# Antibody variants against a DUF4352 protein

The target is a DUF4352 domain-containing protein from Bacillales.

Target sequence: MKSKLLRSVIGGTLLLTLTACGDAEVQKVNGEKQEESAPKEETTQPEFYKLGETISVDGMEVTVHSASWGTPVAGVEPQGGKVLRLEVTATNNSSDNGFIDSTEFDVATPDGTMAEEYFGNDDANMFGGEIKKSKQIKGVLEFDVTEADFYEVYYEPSFTLKENAEVKWKVEKSEVK

Starting antibody Fv, numbered sequentially along each chain: VH: QVQLQESGPGLVKPSETLSLTCTVSGFSVSLLFWHWVRQAPGKGLEWLGVIYPGGGTYYNTPFTSRLTISVDTSKNQFSLKLSSVTAADTAVYYCARQRTSSLKHWGQGTLVTVSS VL: EIVLTQSPDFQSVTPKEKVTITCRASQSVGDNLHWYQQKPDQSPKLLIKHASLLMSGIPSRFSGSGSGTDFTLTINSLEAEDAATYYCQQKDFNLITFGQGTKLEIK

Computed backbone of the complex, before any changes:
């Protein structure tokens, strides 16, 4: 197991690289100020979180609030027959500026197949950017899916020095409004 | 759909600068992570570097002194410049779009030959 | 830098055979390991994300497994169109590495 901090000084490597070898800190929060009181026991996180639960990944608090069937745009029909629409909020509760982007999310169906993004609606799959400390953004994701009993929603931060920073929500079909 | 297309000279003289442009359609170049990857004839894939929102870059170690990746938001393009090229830089060059930790969308590739 | 080593470098295969390709990482990458297929004169195509998640439109004869340092791509009943070079890939921070590739040819 590598330490959380390792300097790499190989000649072609950039001047100072910080290599974090440990797992990301992932924990369920209630959407309020995160307390540091019990992060370790939550490193054995559930395989999936429920829709509406707020999850902190190294201080970036992410919530998949709701799921609905999006309205296909005329002439841009989803190949799977349905548009899965997800409302997401991200709050930067870390010590620095953070980053989140719609491309850090994926959806899979029960057979383990990754869905394609649905780009028909102008308000979807377009949120993201730098988030200053203590600030929040909201956005919408849309995916081209087949109707299925549930969907897995993945979040994987792009700017992490840590392994296993992936977080998953399970969205049951009965929860898609 | 997101589409990527590489363009630039197919022939570059030794010691000069290789310059390529990737034109992005279907999405804004300013909002995503954009990569360059190359493949010398008969060889494997070699990752060159990435540019991400805000203009920051990371380059593969052998290229840190010669490689520049930049973005032009007005043209919805990102570019590669590789200075002081030699015959070893002859390759097919690909641009690619990152989604999570993988490269989901790729351009068709453009062959650049370094020859006198 | 994480080095990915694939095995074998080359394999001549018969249609309907089961084919197994391995990728070994020099350090643990968890399940953050992806597989690509590159047919002659084409761009690479993402097959499998996160060791085992199949991309849309990829035939179910393809599967992936593994975690940590040892990963496997399996083609359960090879078809002639599967003749290609296969690459594994990981991302550590913003640094990407590819395996050296495994070329499959049809006998």
């Amino acid at each position: 197991m590598k330490s959380k901090l390792l300097r790499s000084v190989i000649g072609g490597t950039l001047l100072l690289t910080l290599t974090a070898c440990g797992d990301a800190e992932v924990q369920k929060v209630n959407g309020e100020k995160q307390e540091e009181s019990a992060p370790k026991e939550e490193t054995t996180q559930p395989e999936f979180y429920k829709l509406g639960e707020t999850i902190s990944v190294d201080g970036m608090e992410v919530t998949v609030h709701s799921a609905s069937w999006g309205t296909p745009v005329a002439g841009v029909e989803p190949q799977g027959g349905k548009v899965l629409r997800l409302e997401v909020t991200a709050t930067n509760n870390s010590s620095d500026n953070g980053f989140i982007d719609s491309t850090e999310f994926d959806v899979a169906t029960p057979d383990g197949t990754m869905a394609e993004e649905y780009f028909g609606n102008d308000d979807a799959n377009m949120f993201g950017g730098e988030i200053k400390k203590s600030k929040q953004i909201k956005g919408v994701l849309e995916f081209d899916v087949t109707e299925a009993d549930f969907y897995e929603v993945y979040y994987e931060p792009s700017f992490t020095l840590k392994e296993n920073a992936e977080v998953k929500w399970k969205v049951e079909k009965s929860e898609v409004k | 759909q997101v589409q990527l297309q590489e363009s630039g000279p197919g022939l570059v003289k030794p010691s000069e600068t290789l310059s390529l442009t990737c034109t992005v359609s279907g999405f804004s170049v300013s909002l995503l992570f954009w990569h360059w990857v190359r493949q010398a004839p008969g060889k494997g894939l070699e990752w060159l570097g990435v540019i991400y929102p805000g203009g920051g870059t990371y380059y593969n170690t052998p290229f840190t002194s010669r490689l520049t990746i930049s973005v032009d938001t007005s043209k919805n393009q990102f570019s590669l410049k590789l200075s002081s090229v030699t015959a070893a830089d002859t390759a097919v060059y690909y641009c690619a779009r990152q989604r999570t930790s993988s490269l989901k969308h790729w351009g068709q590739g453009t062959l650049v030959t370094v020859s006198s | 830098e994480i080095v990915l080593t694939q095995s074998p470098d080359f394999q001549s295969v018969t249609p309907k055979e089961k084919v197994t390709i391995t990728c070994r990482a020099s350090q643990s990458v968890g399940d953050n390991l992806h597989w690509y297929q590159q047919k002659p004169d084409q761009s690479p195509k993402l097959l499998i994300k996160h060791a085992s998640l199949l991309m849309s439109g990829i035939p179910s004869r393809f599967s992936g497994s593994g975690s940590g340092t040892d990963f496997t791509l399996t083609i359960n009943s090879l078809e002639a169109e599967d003749a290609a070079t296969y690459y594994c890939q990981q991302k550590d921070f913003n640094l990407i590495t590819f395996g050296q590739g495994t070329k499959l040819e049809i006998k």

All structures and binding outcomes here are computed predictions, not laboratory measurements.

## The heavy-chain loops

The first variant swaps R to N at position H:99, and predicted binding is weaker than for the starting design. (H: and L: mark the antibody's heavy and light chains; target residues have no prefix.) In CDR-H3, H:R99 lies against T103 and forms salt bridges with D106 and E117. Asparagine is neutral and much shorter, so it probably cannot span this site, although the variant cannot be placed reliably on the target. The start remains the reference, the best design so far, on which each new variant is built.

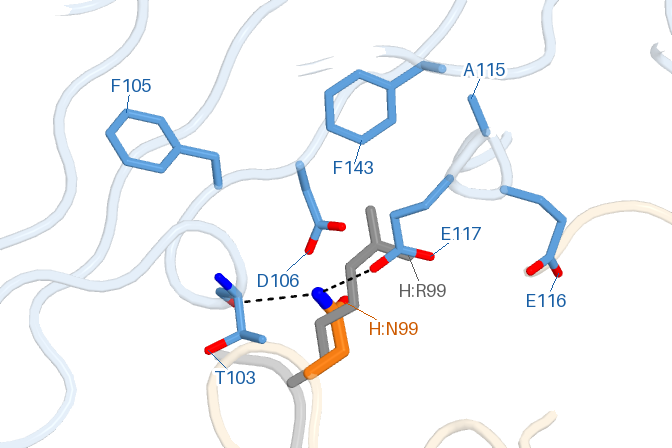
R to N at H:99 near T103, D106 and E117, with the old side chain gray, the new one orange and target residues blue. These views use one predicted model apiece and draw its polar contacts as dashes; only those that persist from model to model count as bonds in the text.

Swapping F to Y at position H:33 is predicted to diminish binding. This CDR-H1 phenylalanine sits against F99, S158 and F159. An added hydroxyl may be hard to accommodate among those aromatic rings, but there is no dependable model of the new complex to check this against.

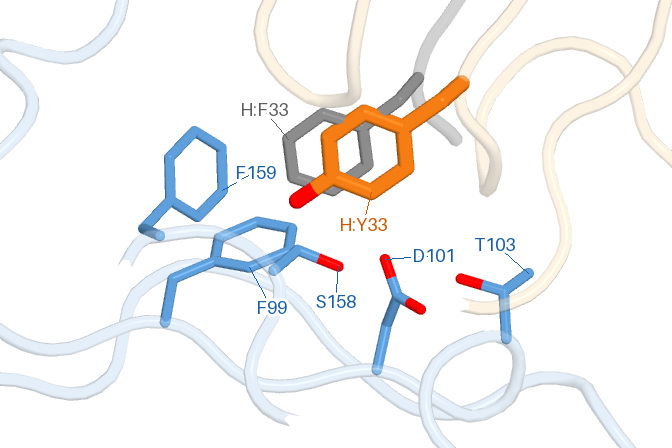
F to Y at H:33, beside target F99, S158 and F159.

With R to Q at position H:97, predicted affinity is lower. The arginine, at the base of CDR-H3, pairs with the negative charge of E117. This variant's placement is also uncertain, but glutamine cannot form a salt bridge, which is a likely cause.

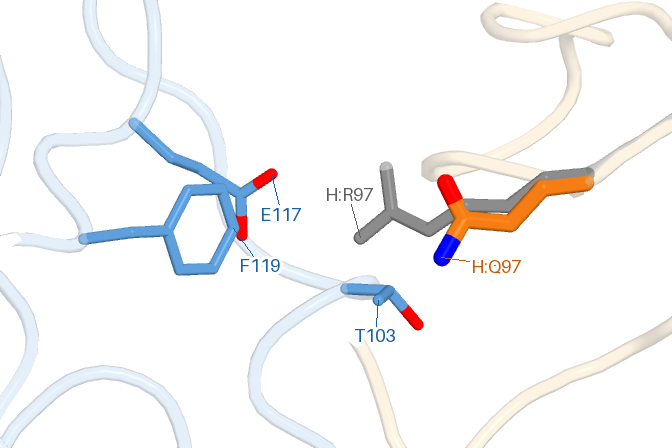
R to Q at H:97, with target T103, E117 and F119.

The variant with P to L at position H:53 is predicted to bind far more tightly. Proline in this CDR-H2 position touches F99, whereas leucine reaches both F99 and G129. Glycine has no side chain, so it plausibly leaves room that a longer nonpolar group can fill. The antibody also shifts on the target, and L:L53 gains contact with G112, so the benefit may extend beyond one site. H:L53 is carried forward in the new reference.

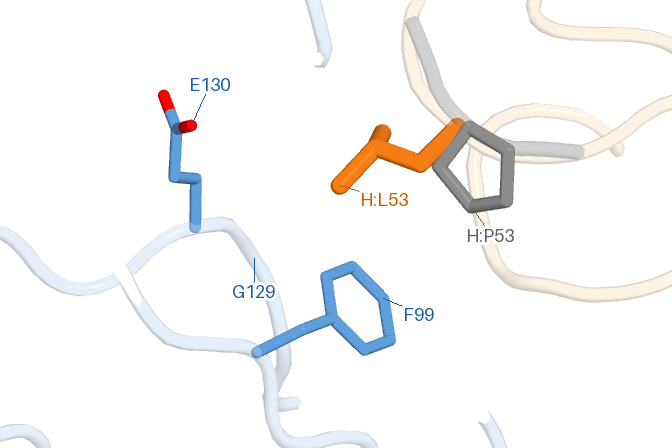
P to L at H:53, with target F99, G129 and E130.

## The light-chain loops

Changing F to G at position L:93 gives weaker predicted binding. The CDR-L3 ring rests along the target loop formed by F159, T160 and L161. Glycine leaves only a backbone hydrogen bond to T160. Even with a new hydrogen bond from L:N32 to E156, this apparently does not repay the lost nonpolar contact.

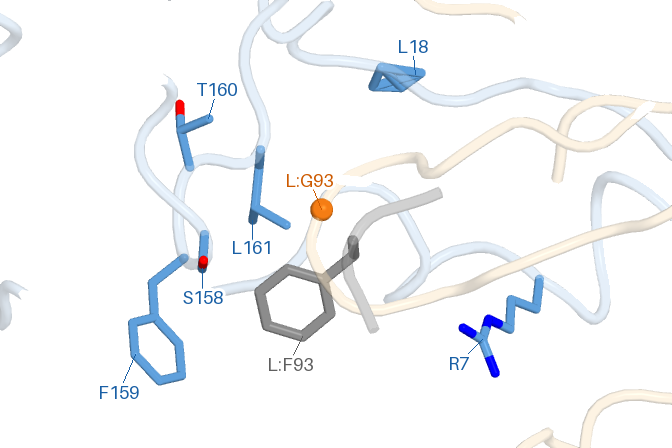
F to G at L:93, along target F159, T160 and L161.

An L to N swap at position L:53, in CDR-L2, leaves predicted affinity about the same. Leucine contacts G112 and M114. Asparagine still touches M114 and hydrogen-bonds to the G112 backbone, but neighbouring L:L54 loses its own backbone bond to G112. The changes seem to cancel, and the reference keeps leucine.

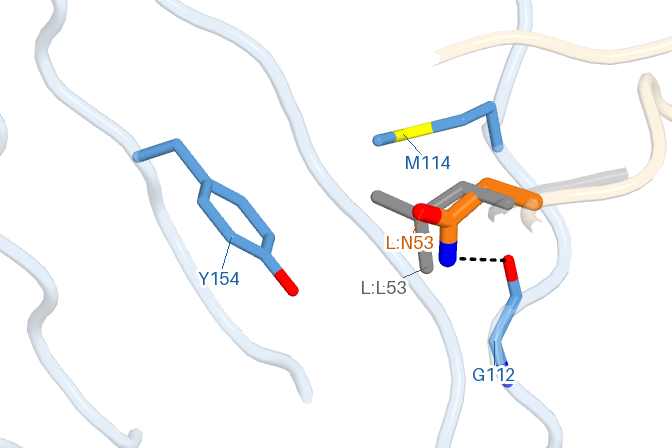
L to N at L:53, near target G112, M114 and Y154.

After N to H at position L:32, predicted binding is essentially unchanged. The CDR-L1 asparagine only grazes E156, while histidine lies against it and forms a hydrogen bond. Polar groups must give up water to bond with each other, which may be why the added contact brings no clear benefit. The swap is not kept.

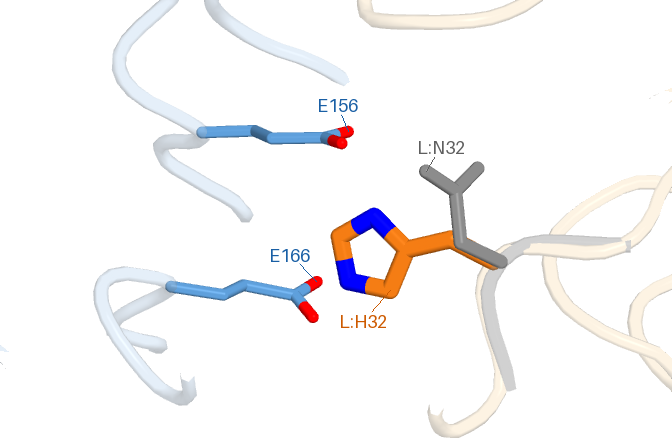
N to H at L:32, with target E156 and E166.

## Around target T103

The next variant combines L to W at position H:32 with R to Q at position H:99, and it is predicted to bind more tightly. At H:32, tryptophan retains leucine's backbone hydrogen bond to D101. It adds contacts with T103, F119 and M126, plus hydrogen bonds to S102 and the N125 backbone. A broad ring with a polar NH suits such a mixed surface.

At H:99, glutamine gives up the salt bridges to D106 and E117 and the contact with F143. It rests against T103 and E117 and bonds to the F105 backbone. Nearby, H:F33 gains contact with D101, while H:T100 loses its hold on D106. This comparison alone cannot divide the credit between the swaps, and both enter the reference.

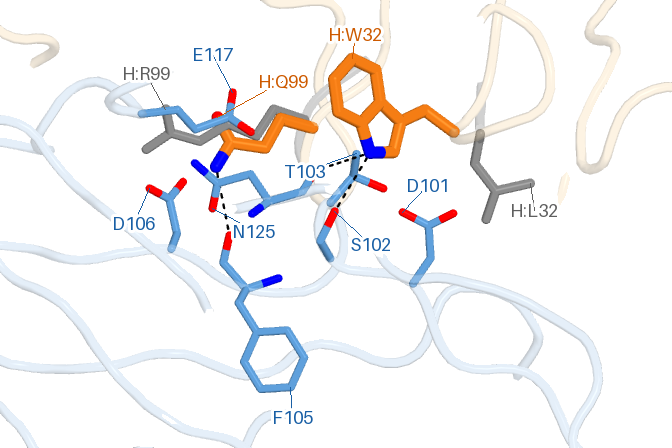
L to W at H:32 and R to Q at H:99, among target S102, T103, F105, E117 and N125.

## Around target F159 and E117

Swapping F to Y at position L:93 makes little difference to predicted affinity. Tyrosine covers F159, T160 and L161 as phenylalanine does, and trades a contact with target L6 for one with target L16. Taken with the glycine variant, this suggests that the ring matters and the hydroxyl is merely tolerated. Phenylalanine stays.

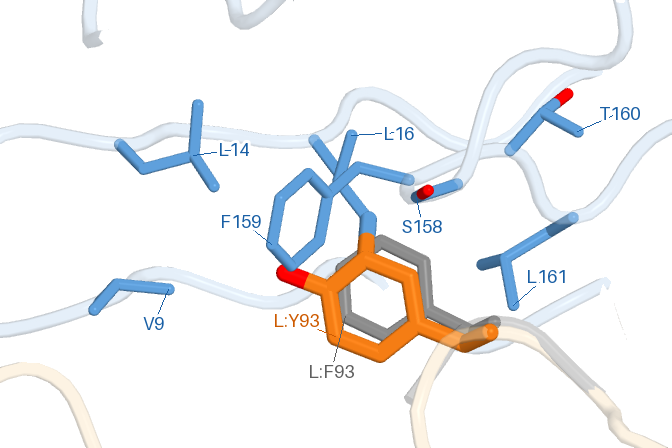
F to Y at L:93, with target L16, F159, T160 and L161.

Changing R to T at position H:97 is predicted to diminish binding. The E117 salt bridge disappears, threonine finds no lasting contact, and H:W32 loses touch with M126. New contacts elsewhere (H:F27 with N125, L:S28 with E163, L:S56 with E116) do not compensate. Both neutral replacements at H:97 thus point to a need for arginine's charge and reach.

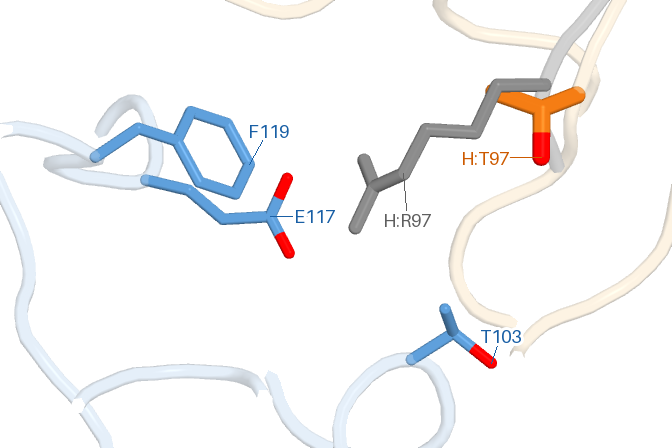
R to T at H:97, near target T103, E117 and F119.

The variant with Y to A at position H:58 is predicted to bind more weakly. This CDR-H2 tyrosine is one of the aromatic residues surrounding F159, and alanine makes no stable contact with the target. H:W32 again loses M126. The simplest reading is that F159 needs to stay well covered.

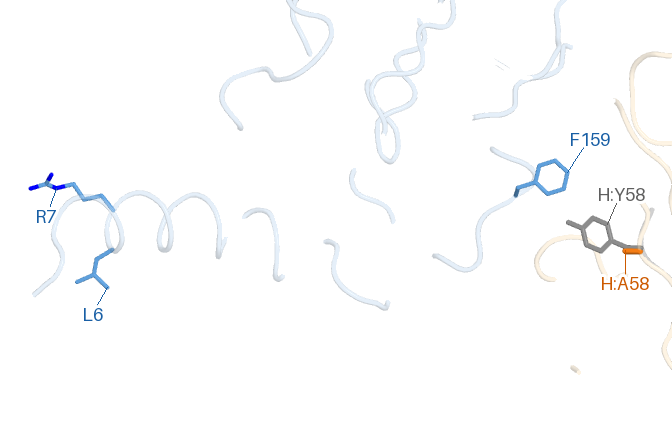
Y to A at H:58, with target L6, R7 and F159.

Next door, T to V at position H:57 leaves predicted binding much as it is. Valine has a similar shape but no hydroxyl, so the hydrogen bond to R7 goes. That bond seems to contribute little, and the reference is unchanged.

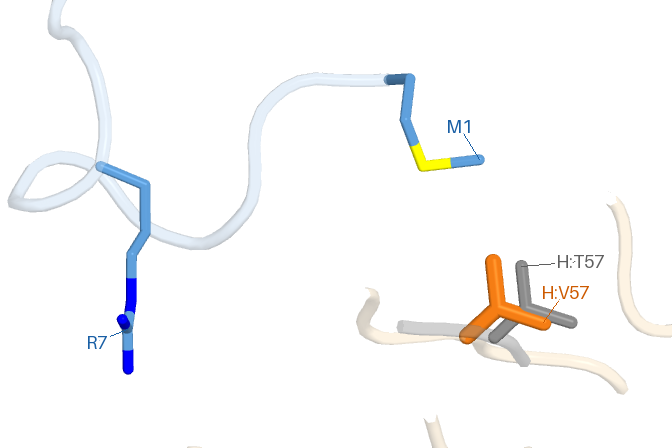
T to V at H:57, with target M1 and R7.

With Q to R at position H:99, which restores the starting residue, predicted affinity is far lower. Arginine keeps the F105 backbone bond and regains F143 and both salt bridges, though it lacks glutamine's contact with T103. L:S56 also picks up E116. These contacts do not explain so large a drop. Perhaps a bulky, charged group is costly to bury once H:W32 also sits against T103. Glutamine could avoid that cost while retaining more reach than asparagine. Since only H:99 changes, the comparison shows that glutamine matters in the presence of H:W32, and it stays.

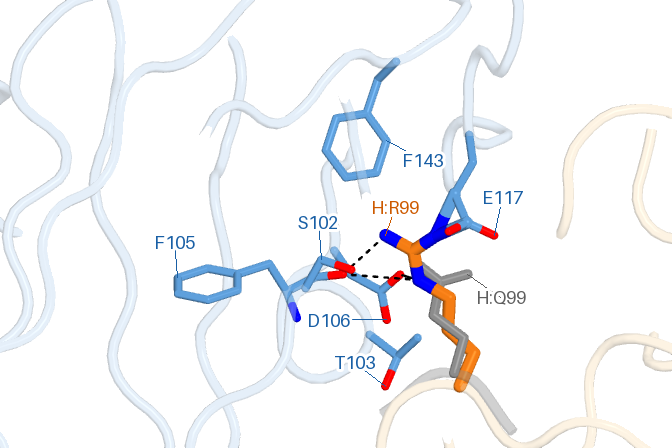
Q to R at H:99, among target F105, D106, E117 and F143.

## The strand surface at target M114 and Y154

Swapping L to Y at position L:53 is predicted to boost binding. In the current reference, leucine touches G112, M114 and Y154. Tyrosine keeps all of these, extends to A108 and hydrogen-bonds to Y154, while H:T100 recovers its contact and hydrogen bond with D106. Asparagine here only exchanged one bond for another, so tyrosine's advantage plausibly comes from combining wider coverage with a well-placed hydroxyl. This variant becomes the reference.

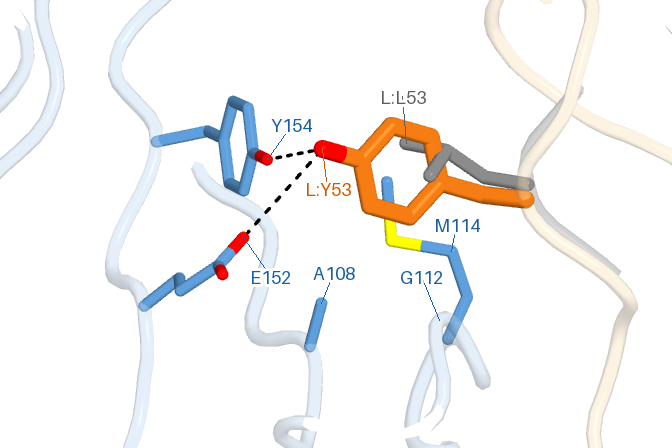
L to Y at L:53, against target A108, G112, M114 and Y154.

## The target loops bearing E163, F159 and E116

With S to Y at position L:28, predicted affinity holds about level. Serine in this CDR-L1 position scarcely reaches E163. Tyrosine lies against it, and L:H50 gains a hydrogen bond to E156. A flexible, charged side chain probably offers a ring little to grip, and the swap is left out.

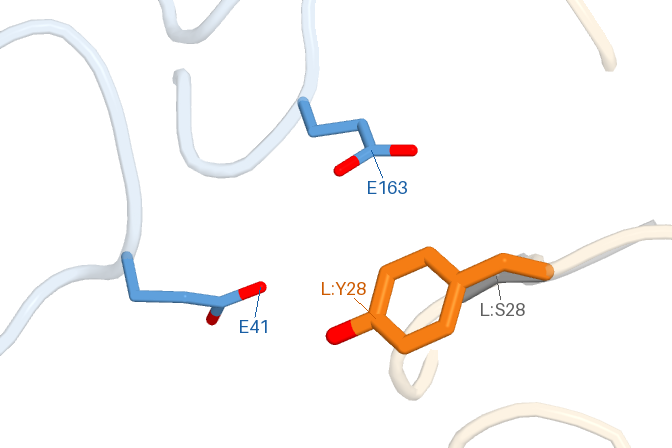
S to Y at L:28, with target E41 and E163.

Pairing G to Q at position H:56 with N to T at position L:94 produces no clear change in predicted binding. The glycine only brushes G11 and G12, and glutamine finds no steady partner. Threonine touches F159 as asparagine does, while L:F93 loses contact with T160. The separate effects are unknown, and neither swap is kept.

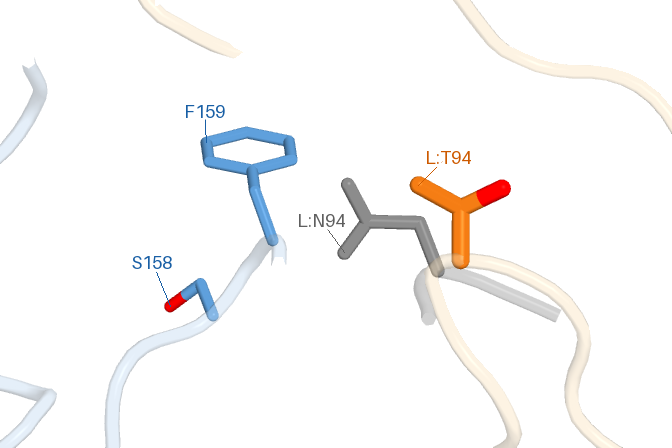
N to T at L:94, beside target S158 and F159.

Changing K to D at position H:104 makes predicted binding weaker. The CDR-H3 lysine forms a salt bridge with E116. Aspartate instead puts a negative charge near both E116 and E117, presumably turning attraction into repulsion. Lysine stays.

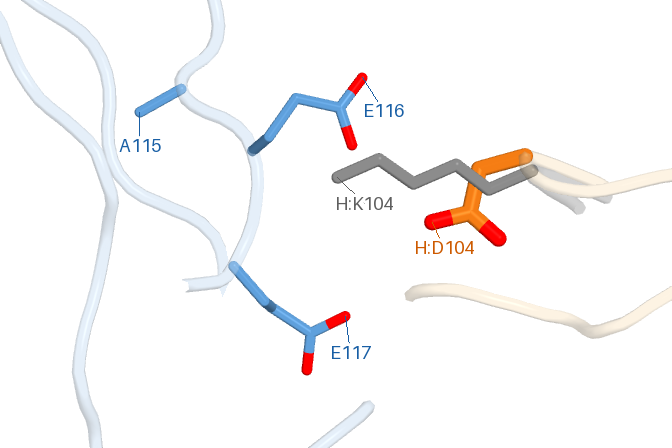
K to D at H:104, near target E116 and E117.

## The whole interface

The best design overall carries L to W at H:32, P to L at H:53, R to Q at H:99 and L to Y at L:53. It is predicted to bind far more tightly than the start, and its interface is modelled with confidence.

Final sequence: VH: QVQLQESGPGLVKPSETLSLTCTVSGFSVSLWFWHWVRQAPGKGLEWLGVIYLGGGTYYNTPFTSRLTISVDTSKNQFSLKLSSVTAADTAVYYCARQQTSSLKHWGQGTLVTVSS VL: EIVLTQSPDFQSVTPKEKVTITCRASQSVGDNLHWYQQKPDQSPKLLIKHASYLMSGIPSRFSGSGSGTDFTLTINSLEAEDAATYYCQQKDFNLITFGQGTKLEIK

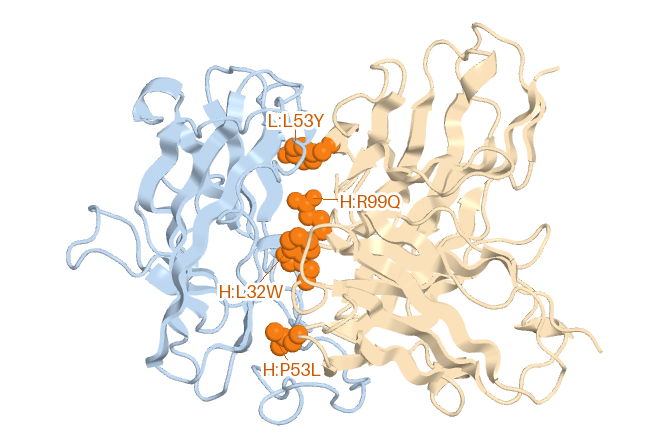
The final complex, with the target pale blue, the antibody pale orange and side chains that differ from the start as orange spheres.

Against this target, the predictions favor generous coverage of nonpolar surfaces. That means leucine at H:53 against F99 and G129, and aromatic rings at H:33, H:58 and L:93 around F159. At L:53, tyrosine is preferred, covering M114 and bonding to Y154. Near T103, the favored pairing is tryptophan at H:32 with neutral glutamine at H:99. The acidic E116 and E117 call for positive partners, lysine at H:104 and arginine at H:97.

The predictions argue against removing the rings around F159, adding a hydroxyl at H:33, neutralizing H:97 or making H:104 acidic. At H:99, they disfavor asparagine in the starting design and, despite its salt bridges, arginine alongside H:W32. Extra contacts from L:28 and L:32 to target glutamates bring little predicted gain.